The target is a protein from Caldithrix abyssi that contains a 2-C-methyl-D-erythritol 2,4-cyclodiphosphate synthase domain. The site is a mostly helical surface bordered by loops, where aromatic and aliphatic side chains lie among charged ones.

Target sequence: MVLRVGIGLAYVNQNSRDLSSTTFAALCSAVVDALLGAAGLNDLRPEFSILSPVDKLKQIELKLYYHNYSIVNIDCTFEGDLELKPGVLKDFAQQIADLLFISPQNFTVKNYWTENLAGIKRIQVIAMIQKSEEI

The starting design is a 94-residue minibinder: MSAVAEAVRRLHEEKDPLLLVLDNGRKRVGVAALSADEDGTVTFERLVRTKGKEPGSSEVRSERFRVEIPDADESAEAALRRAARESAEEALAR

Backbone model:
């Protein structure tokens, strides 16, 4: 059994008219980057880059399966004072876990805030994957 | 070696044989080019993923199929993607 780790980073546009949608897209993008890094897949193809973050997740999920990888867990940290209603981050986690076909217990989202981070909104993701035994 | 066979070989060298993924909310279908004969007969693999019965689980069925892709006016990559899309759309329609 081989374990692999990837890291993703994204920033949230705090001035967006639709902060919830923008934050979700940023989270999806950070998860995609973490999974690509964990798998050692570098996707520079134009047809991939134009996909929405959600569609990228769908593609990465099957790419992982094709290469005999399964997701162990994904850990996300939101840095900054995110003005989102309670429960929104949990809803984001559920949606992404559904898209990736993993238990929501394996997708953790947390918010870290200090007074020195005011006005800085970023998302850090760590993903761990494992290669399935072939025999 | 046909142009299609060379294109399939290149896809594997780049670790990118999964040609497309379609998802209609109930099913997710992916088609990969597994191999090609020198005459341009391509073996594809179609993956169909559906949710399993337990939370966070899923089931995947896979099937291999072969398509003869002769040299034509379109590029080899376009021909591969067209064949893959036709198969994936059929699987989604079930």
């Amino acid at each position: 059994m081989v374990l692999r780790v990837g890291i993703g980073l994204a920033y949230v546009n705090q001035n967006s008219r639709d902060l919830s949608s923008t934050t979700f897209a940023a989270l999806c993008s950070a998860v995609v980057d973490a999974l690509l890094g964990a798998a050692g897949l570098n996707d520079l193809r134009p047809e991939f880059s134009i996909l929405s973050p959600v569609d990228k997740l769908k593609q990465i999920e099957l790419k992982l399966y094709y290469h005999n990888y399964s997701i162990v867990n994904i850990d996300c940290t939101f840095e900054g004072d995110l003005e989102l209603k309670p429960g929104v981050l949990k809803d984001f986690a559920q949606q992404i876990a559904d898209l990736l076909f993993i238990s929501p217990q394996n997708f953790t989202v947390k918010n870290y805030w200090t007074e020195n981070l005011a006005g800085i909104k970023r998302i850090q993701v760590i993903a761990m994957i494992q290669k399935s035994e072939e025999i | 070696m046909s142009a299609v066979a060379e294109a399939v070989r290149r896809l594997h060298e780049e670790k990118d044989p999964l040609l497309l993924v379609l998802d209609n909310g109930r099913k997710r279908v992916g088609v990969a080019a597994l191999s090609a004969d020198e005459d341009g007969t391509v073996t594809f693999e179609r993956l169909v993923r559906t949710k399993g019965k337990e939370p966070g689980s899923s089931e995947v069925r896979s099937e291999r199929f072969r398509v003869e892709i002769p040299d034509a006016d379109e590029s080899a990559e376009a021909a591969l993607r067209r064949a893959a899309r036709e198969s994936a759309e059929e699987a989604l329609a079930r």

The binder lays its strands and an adjoining loop across the target's Leu62, Tyr65, Tyr66 and Phe101, with salt bridges to the surrounding Arg45, Glu47, Glu61 and Lys63. All structures here are modeled, and every effect on binding is an estimate untested by experiment. Each candidate is built on the best design so far, the incumbent, and judged against it.

The first candidate carries L11M, in the binder's first helix, and predicted affinity is essentially unchanged. Leu11 has no lasting contact with the target, and methionine only grazes the target's Arg45. The starting design remains the incumbent.

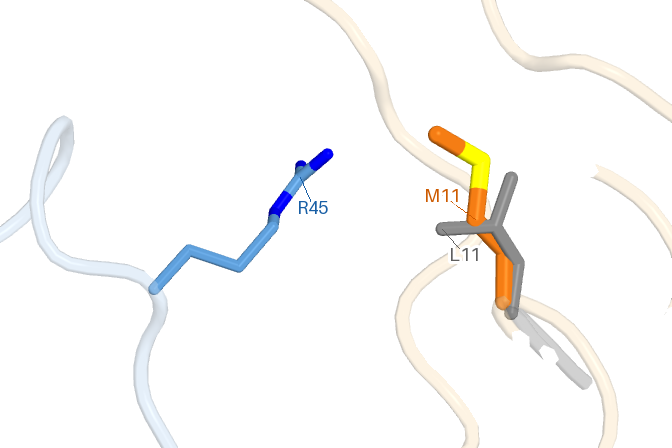
L11M beside target Arg45, with the old side chain gray, the new one orange and the target's residues blue. The close-ups each come from a single predicted structure, whose polar contacts are dashed; some don't hold up in repeat predictions, and the text doesn't count them.

Pairing R49E in the third strand with P55G in a loop decreases predicted affinity sharply. Binder Arg49 lies against target Phe101 and forms a salt bridge with Glu61, whereas binder Pro55 merely brushes target Ser103. The candidate cannot be placed reliably on the target. Repulsion between the new glutamate and Glu61 is a plausible cause, though a more flexible loop could contribute.

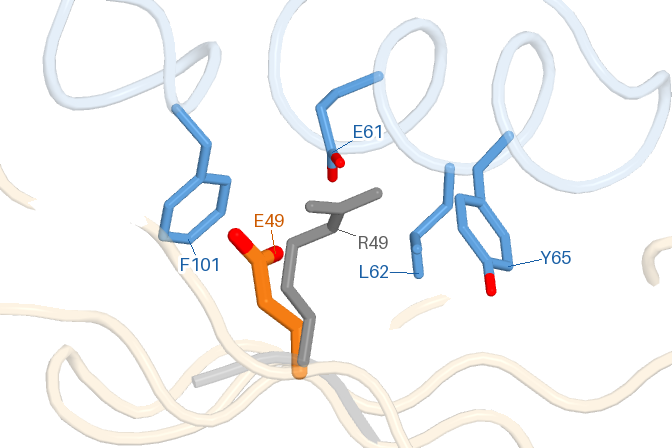
R49E, laid onto the earlier design's pose, with target Glu61, Leu62, Tyr65 and Phe101.

A3E and R85E, one in each binder helix, make no appreciable difference to predicted binding. Neither position engages the target before or after, so the added negative charge appears to be tolerated away from the interface.

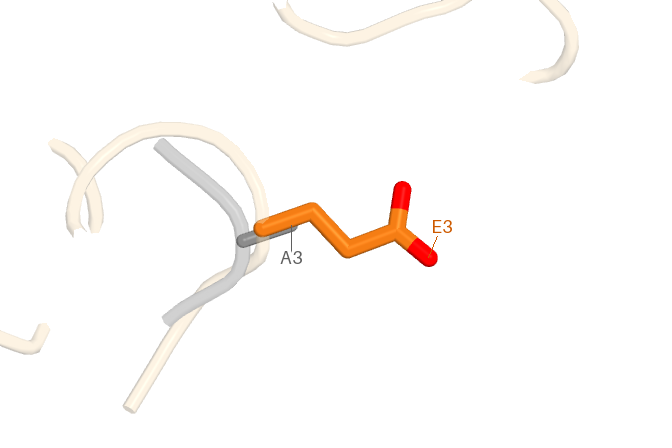
A3E, with no target residue near enough to draw.

With the loop replacement S57K, predicted affinity holds level. Serine only skims the target's Phe101 and lysine finds no stable partner, so there seems to be little to lose or gain.

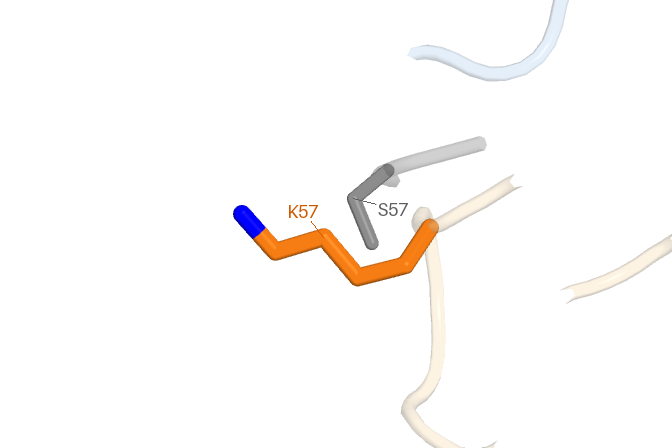
S57K, with no target residue within drawing range.

L18F, in the loop before the first strand, is expected to neither help nor hurt. Leucine rests against target Leu62 and Lys63, and phenylalanine keeps both while reaching Tyr66. Touching more of the target does not by itself make a better design.

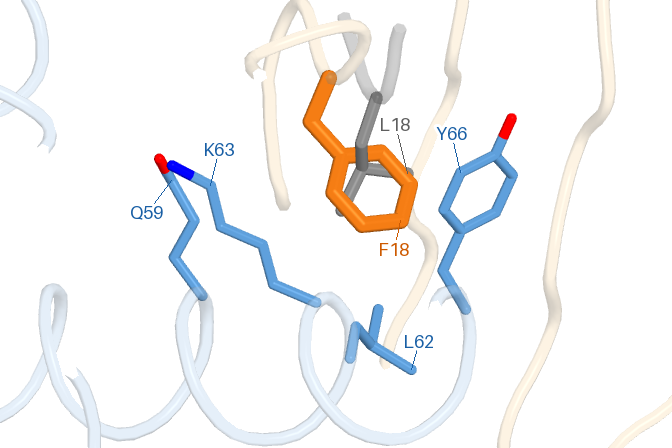
L18F among target Gln59, Leu62, Lys63 and Tyr66.

The combination of V21S in the first strand and P55S in a loop is expected to hurt binding. Binder Val21 sits against target Gln59 and Leu62, which the smaller, polar serine hardly reaches. Binder Ser55 gains hydrogen bonds to target Gln94 and Asp98. The lost nonpolar packing may outweigh these bonds, which must compete with water, but the two effects are not separated.

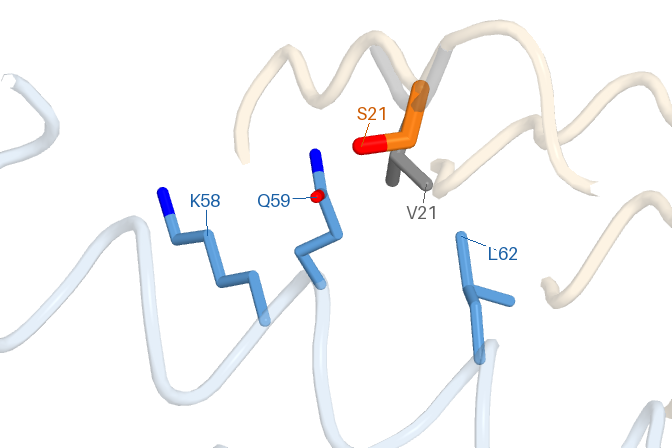
V21S facing target Lys58, Gln59 and Leu62.

E14Q removes a charge from the first helix and leaves predicted affinity about where it was. Neither side chain contacts the target consistently. A salt bridge appears elsewhere, between binder Glu77 and target Arg45, without evident benefit.

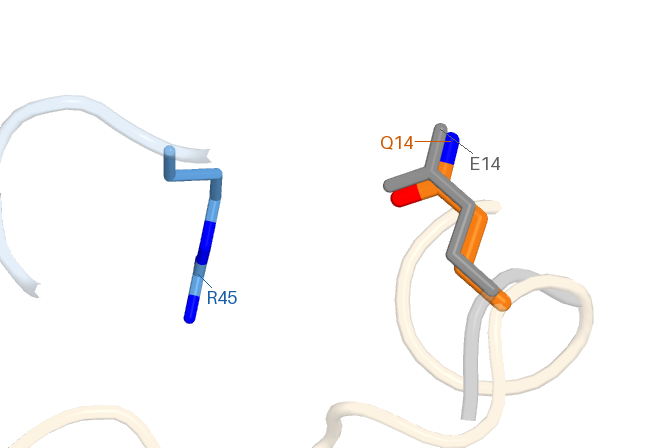
E14Q in the neighborhood of target Arg45.

In the second strand, A32M has a neutral predicted effect. Alanine already meets the target's Tyr66, and methionine meets the same ring without finding another partner. There appears to be room for the longer side chain, but no reward.

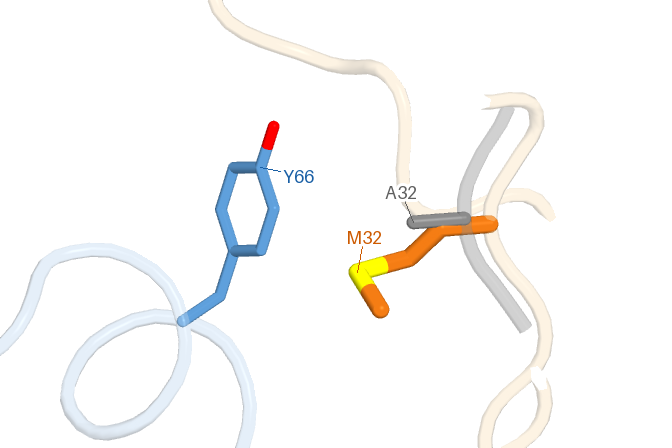
A32M next to target Tyr66.

The next candidate joins L18I in the loop to V60L in the fourth strand, and predicted affinity stays much the same. Binder Ile18 still touches target Leu62 and Lys63, and binder Leu60 takes over valine's contact with target Tyr65. Although binder Pro55 now settles against target Pro104, these conservative replacements largely reproduce the old interface, and neither is kept.

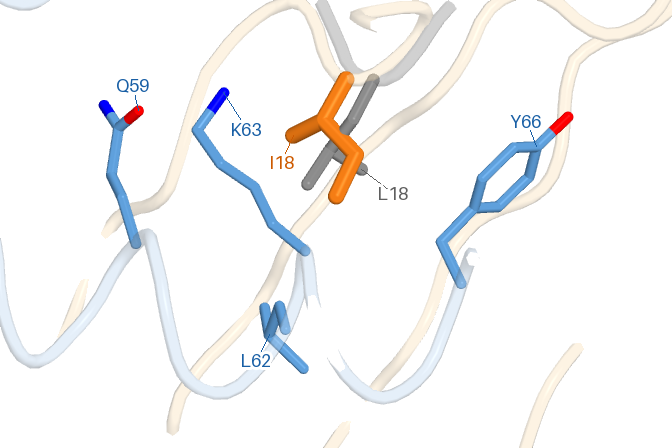
L18I with target Gln59, Leu62, Lys63 and Tyr66.

With K15L, in the loop after the first helix, predicted affinity increases. Lysine only brushes target Leu41 and His67, whereas leucine packs against target Arg45. The neighboring binder Asp16 gives up its packing and salt bridge with Arg45 for a backbone hydrogen bond to that residue and a hydrogen bond to His67. Arginine has a hydrocarbon stem that suits a nonpolar partner, so leucine may seat the loop better while also removing a positive charge near Arg45. This candidate becomes the incumbent.

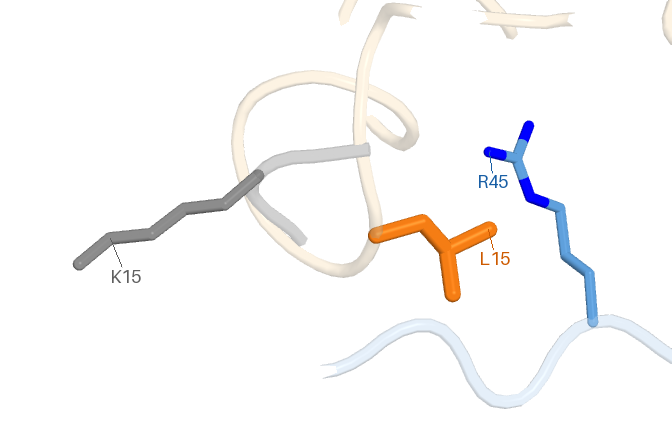
K15L beside target Arg45, with the old binder laid onto the new pose.

R28L, in the second strand, is expected to hurt binding severely. Binder Arg28 lies along target Lys58, Leu62 and Phe101, forms a salt bridge with Glu61 and donates a hydrogen bond to the backbone of Leu99. With leucine, no dependable bound arrangement emerges. The likely reason is that leucine has neither arginine's reach nor its charged, hydrogen-bonding tip.

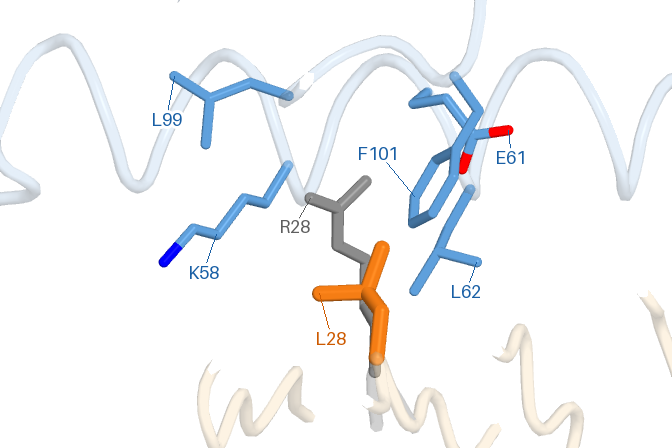
R28L with target Lys58, Glu61, Leu62, Leu99 and Phe101.

Back in the first helix, L11R brings no real change in predicted affinity. Where leucine grazed target Arg45, arginine forms a salt bridge with target Glu47 but also presses against the like-charged Arg45. Binder Glu14 and Asp16 pair with Arg45, while the contacts that arrived with K15L disappear. Gains and losses seem to cancel.

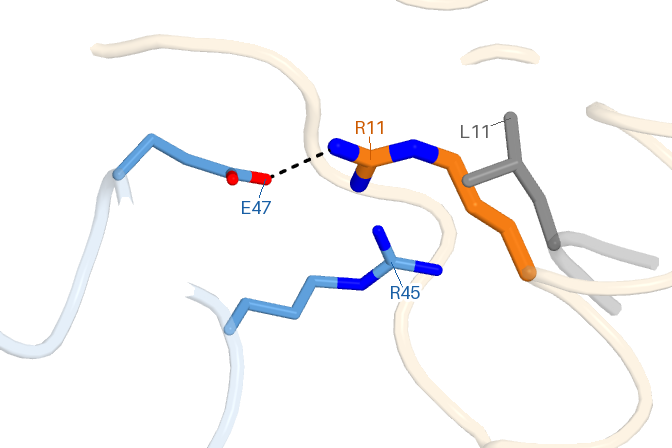
L11R near target Arg45 and Glu47.

Together, L47A in the third strand and V60L in the fourth increase predicted affinity. Binder Leu47 lay against target Tyr65 and Tyr66; alanine still touches Tyr65 and makes a backbone hydrogen bond to Tyr66, while binder Leu60 maintains the contact with Tyr65. Tyr66 leaves binder Pro17 and Leu34, meeting Leu18 and the backbone of Gly30 instead, and Tyr65 gains a hydrogen bond with binder Glu45.

The smaller side chain may let the tyrosines settle closer to the sheet. The earlier neutral result for V60L alongside L18I fits that reading, but L47A is never tested alone. Both replacements join K15L in the new incumbent.

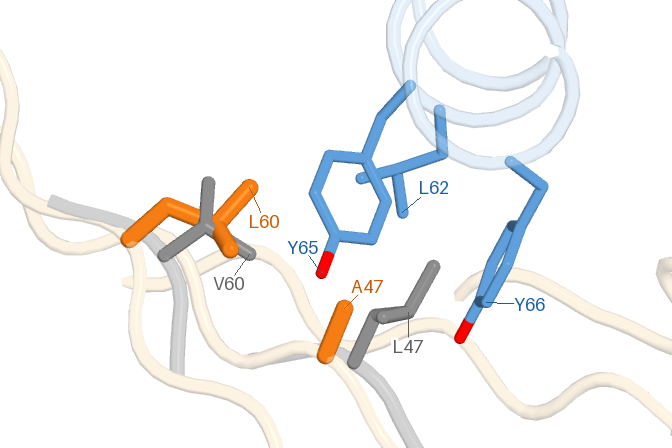
L47A and V60L against target Leu62, Tyr65 and Tyr66.

Shortening a loop side chain with L18V decreases predicted affinity. Valine retains the backbone hydrogen bond to target Arg45 and the contacts with Lys63 and Tyr66, but falls short of Leu62. Binder Asp16 also loses its hydrogen bonds to target Arg45 and His67. Phenylalanine and isoleucine both reached Leu62 and were tolerated in the starting design, which suggests that reach matters here.

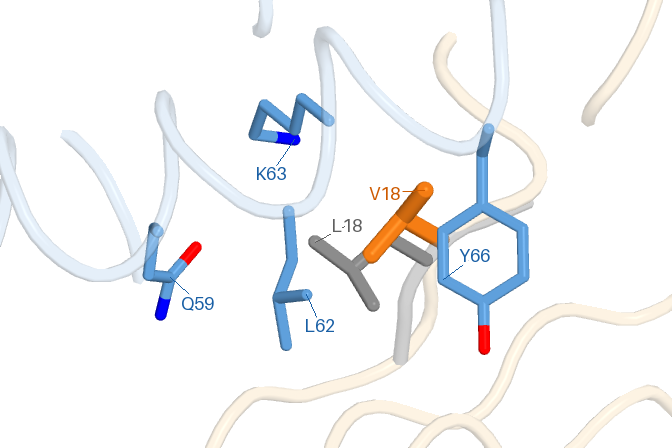
L18V opposite target Gln59, Leu62, Lys63 and Tyr66.

D23L, in the first strand, produces a large decrease in predicted affinity. Aspartate lies against target Lys58, and leucine touches both Lys58 and Asp55, placing a nonpolar group among charges where an acid was probably a better match. Farther off, binder Leu19 gains a backbone hydrogen bond to target Arg45, but binder Leu15 and Asp16 lose their hold on that residue, and binder Leu18 leaves target Leu62. This wider disturbance may add to the cost.

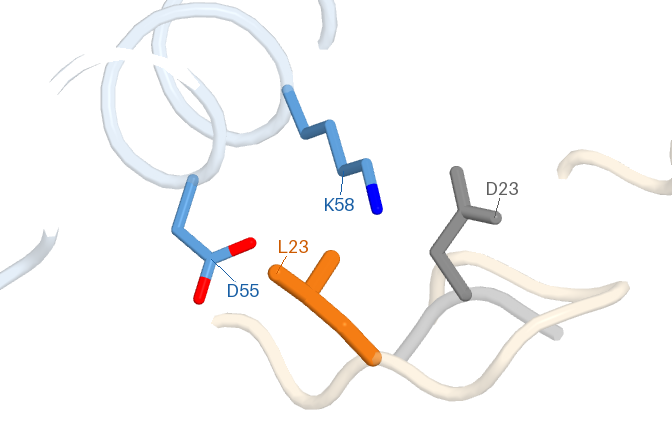
D23L beside target Asp55 and Lys58.

The adjacent loop replacements L15R and D16N leave predicted binding on a par with the incumbent. Binder Arg15 trades leucine's contact with target Arg45 for packing against Leu41 and His67, with hydrogen bonds to His67 and the Gly40 backbone. Binder Asn16 rests against Arg45 but lacks aspartate's hydrogen bonds and its salt bridge to target Lys63. The loop seems to have an alternative arrangement of similar worth, and the incumbent stays.

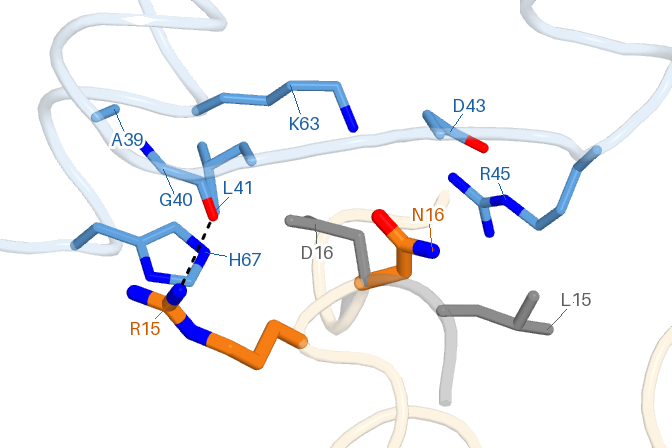
L15R and D16N with target Ala39, Gly40, Leu41, Asp43, Arg45, Lys63 and His67.

When A47P and R49E enter the third strand together, predicted affinity decreases steeply. Proline touches target Leu62 and Tyr65 but, lacking an amide hydrogen, is a poor fit for a strand, and alanine's backbone hydrogen bond to target Tyr66 is gone. Binder Glu49 keeps contact with target Phe101 but sets a negative charge beside Glu61 in place of a salt bridge. Both candidates containing R49E fare badly, which points toward charge repulsion, although each carries a second replacement.

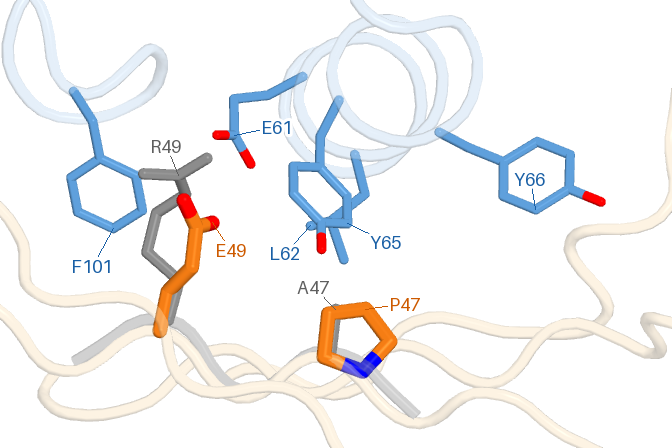
A47P and R49E facing target Glu61, Leu62, Tyr65, Tyr66 and Phe101.

L11I in the first helix, combined with R49Y in the third strand, is expected to hurt. Isoleucine loses a marginal contact with target Arg45. Tyrosine lies against target Glu61, Leu62 and Phe101, but offers Glu61 a neutral hydrogen bond instead of a salt bridge. Binder Asp23 gains a salt bridge to target Lys58, while binder Asp16 and Leu18 lose hydrogen bonds to the target. Extra packing may not repay the lost charge pair at position 49, though L11I could share responsibility.

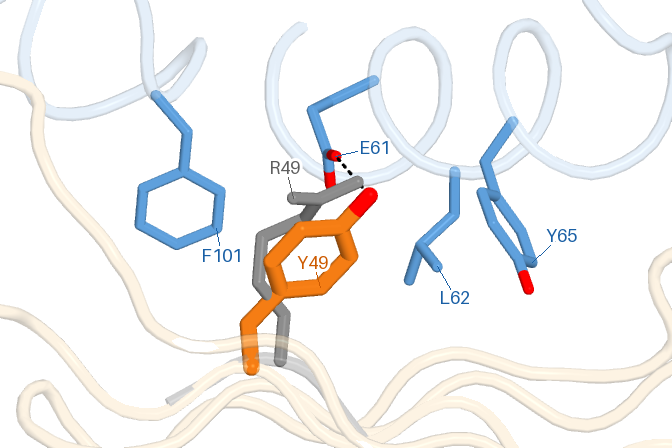
R49Y among target Glu61, Leu62, Tyr65 and Phe101.

S62N, in the fourth strand, has no notable effect on predicted affinity. Serine and asparagine each form a hydrogen bond with target Tyr65, so either small polar residue seems to serve. The incumbent keeps serine.

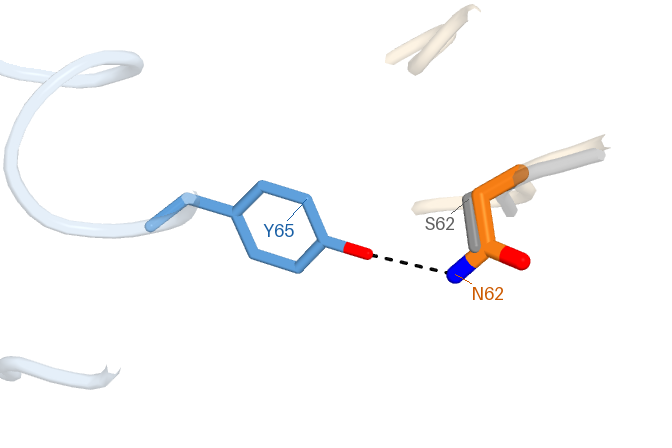
S62N next to target Tyr65.

The best design overall carries K15L, L47A and V60L. Its predicted affinity is far higher than that of the starting design, and its interface is modeled with confidence.

Final sequence: MSAVAEAVRRLHEELDPLLLVLDNGRKRVGVAALSADEDGTVTFERAVRTKGKEPGSSELRSERFRVEIPDADESAEAALRRAARESAEEALAR

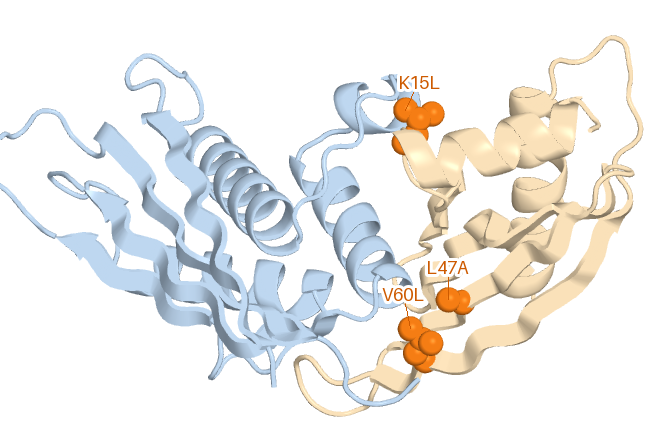
The final complex, with the target pale blue, the binder pale orange and the side chains from K15L, L47A and V60L as orange spheres.

The predictions favor a binder that covers the target's Leu62, Tyr65, Tyr66 and Phe101 while matching the charges around them. Arginines at binder positions 28 and 49 appear central, each combining packing against Phe101 with a salt bridge to target Glu61. Binder position 23 is better served by aspartate than leucine beside target Lys58. Nonpolar side chains at binder positions 18 and 21 should be long enough to reach Leu62, as leucine and valine respectively are.

Around the target's tyrosines, the favored combination is a small alanine at binder position 47 with leucine at 60, accompanied by backbone hydrogen bonds to Tyr66 and polar partners for Tyr65 at binder positions 45 and 62. In the loop, the models prefer leucine to lysine at binder position 15, against target Arg45.

They argue against replacing binder Arg28 or Asp23 with leucine and against shortening Leu18 to valine. With less certainty, because these replacements came in pairs, they also disfavor serine at binder position 21, proline at 47 and the loss of positive charge at 49. Added bulk or extra contacts alone are not expected to help.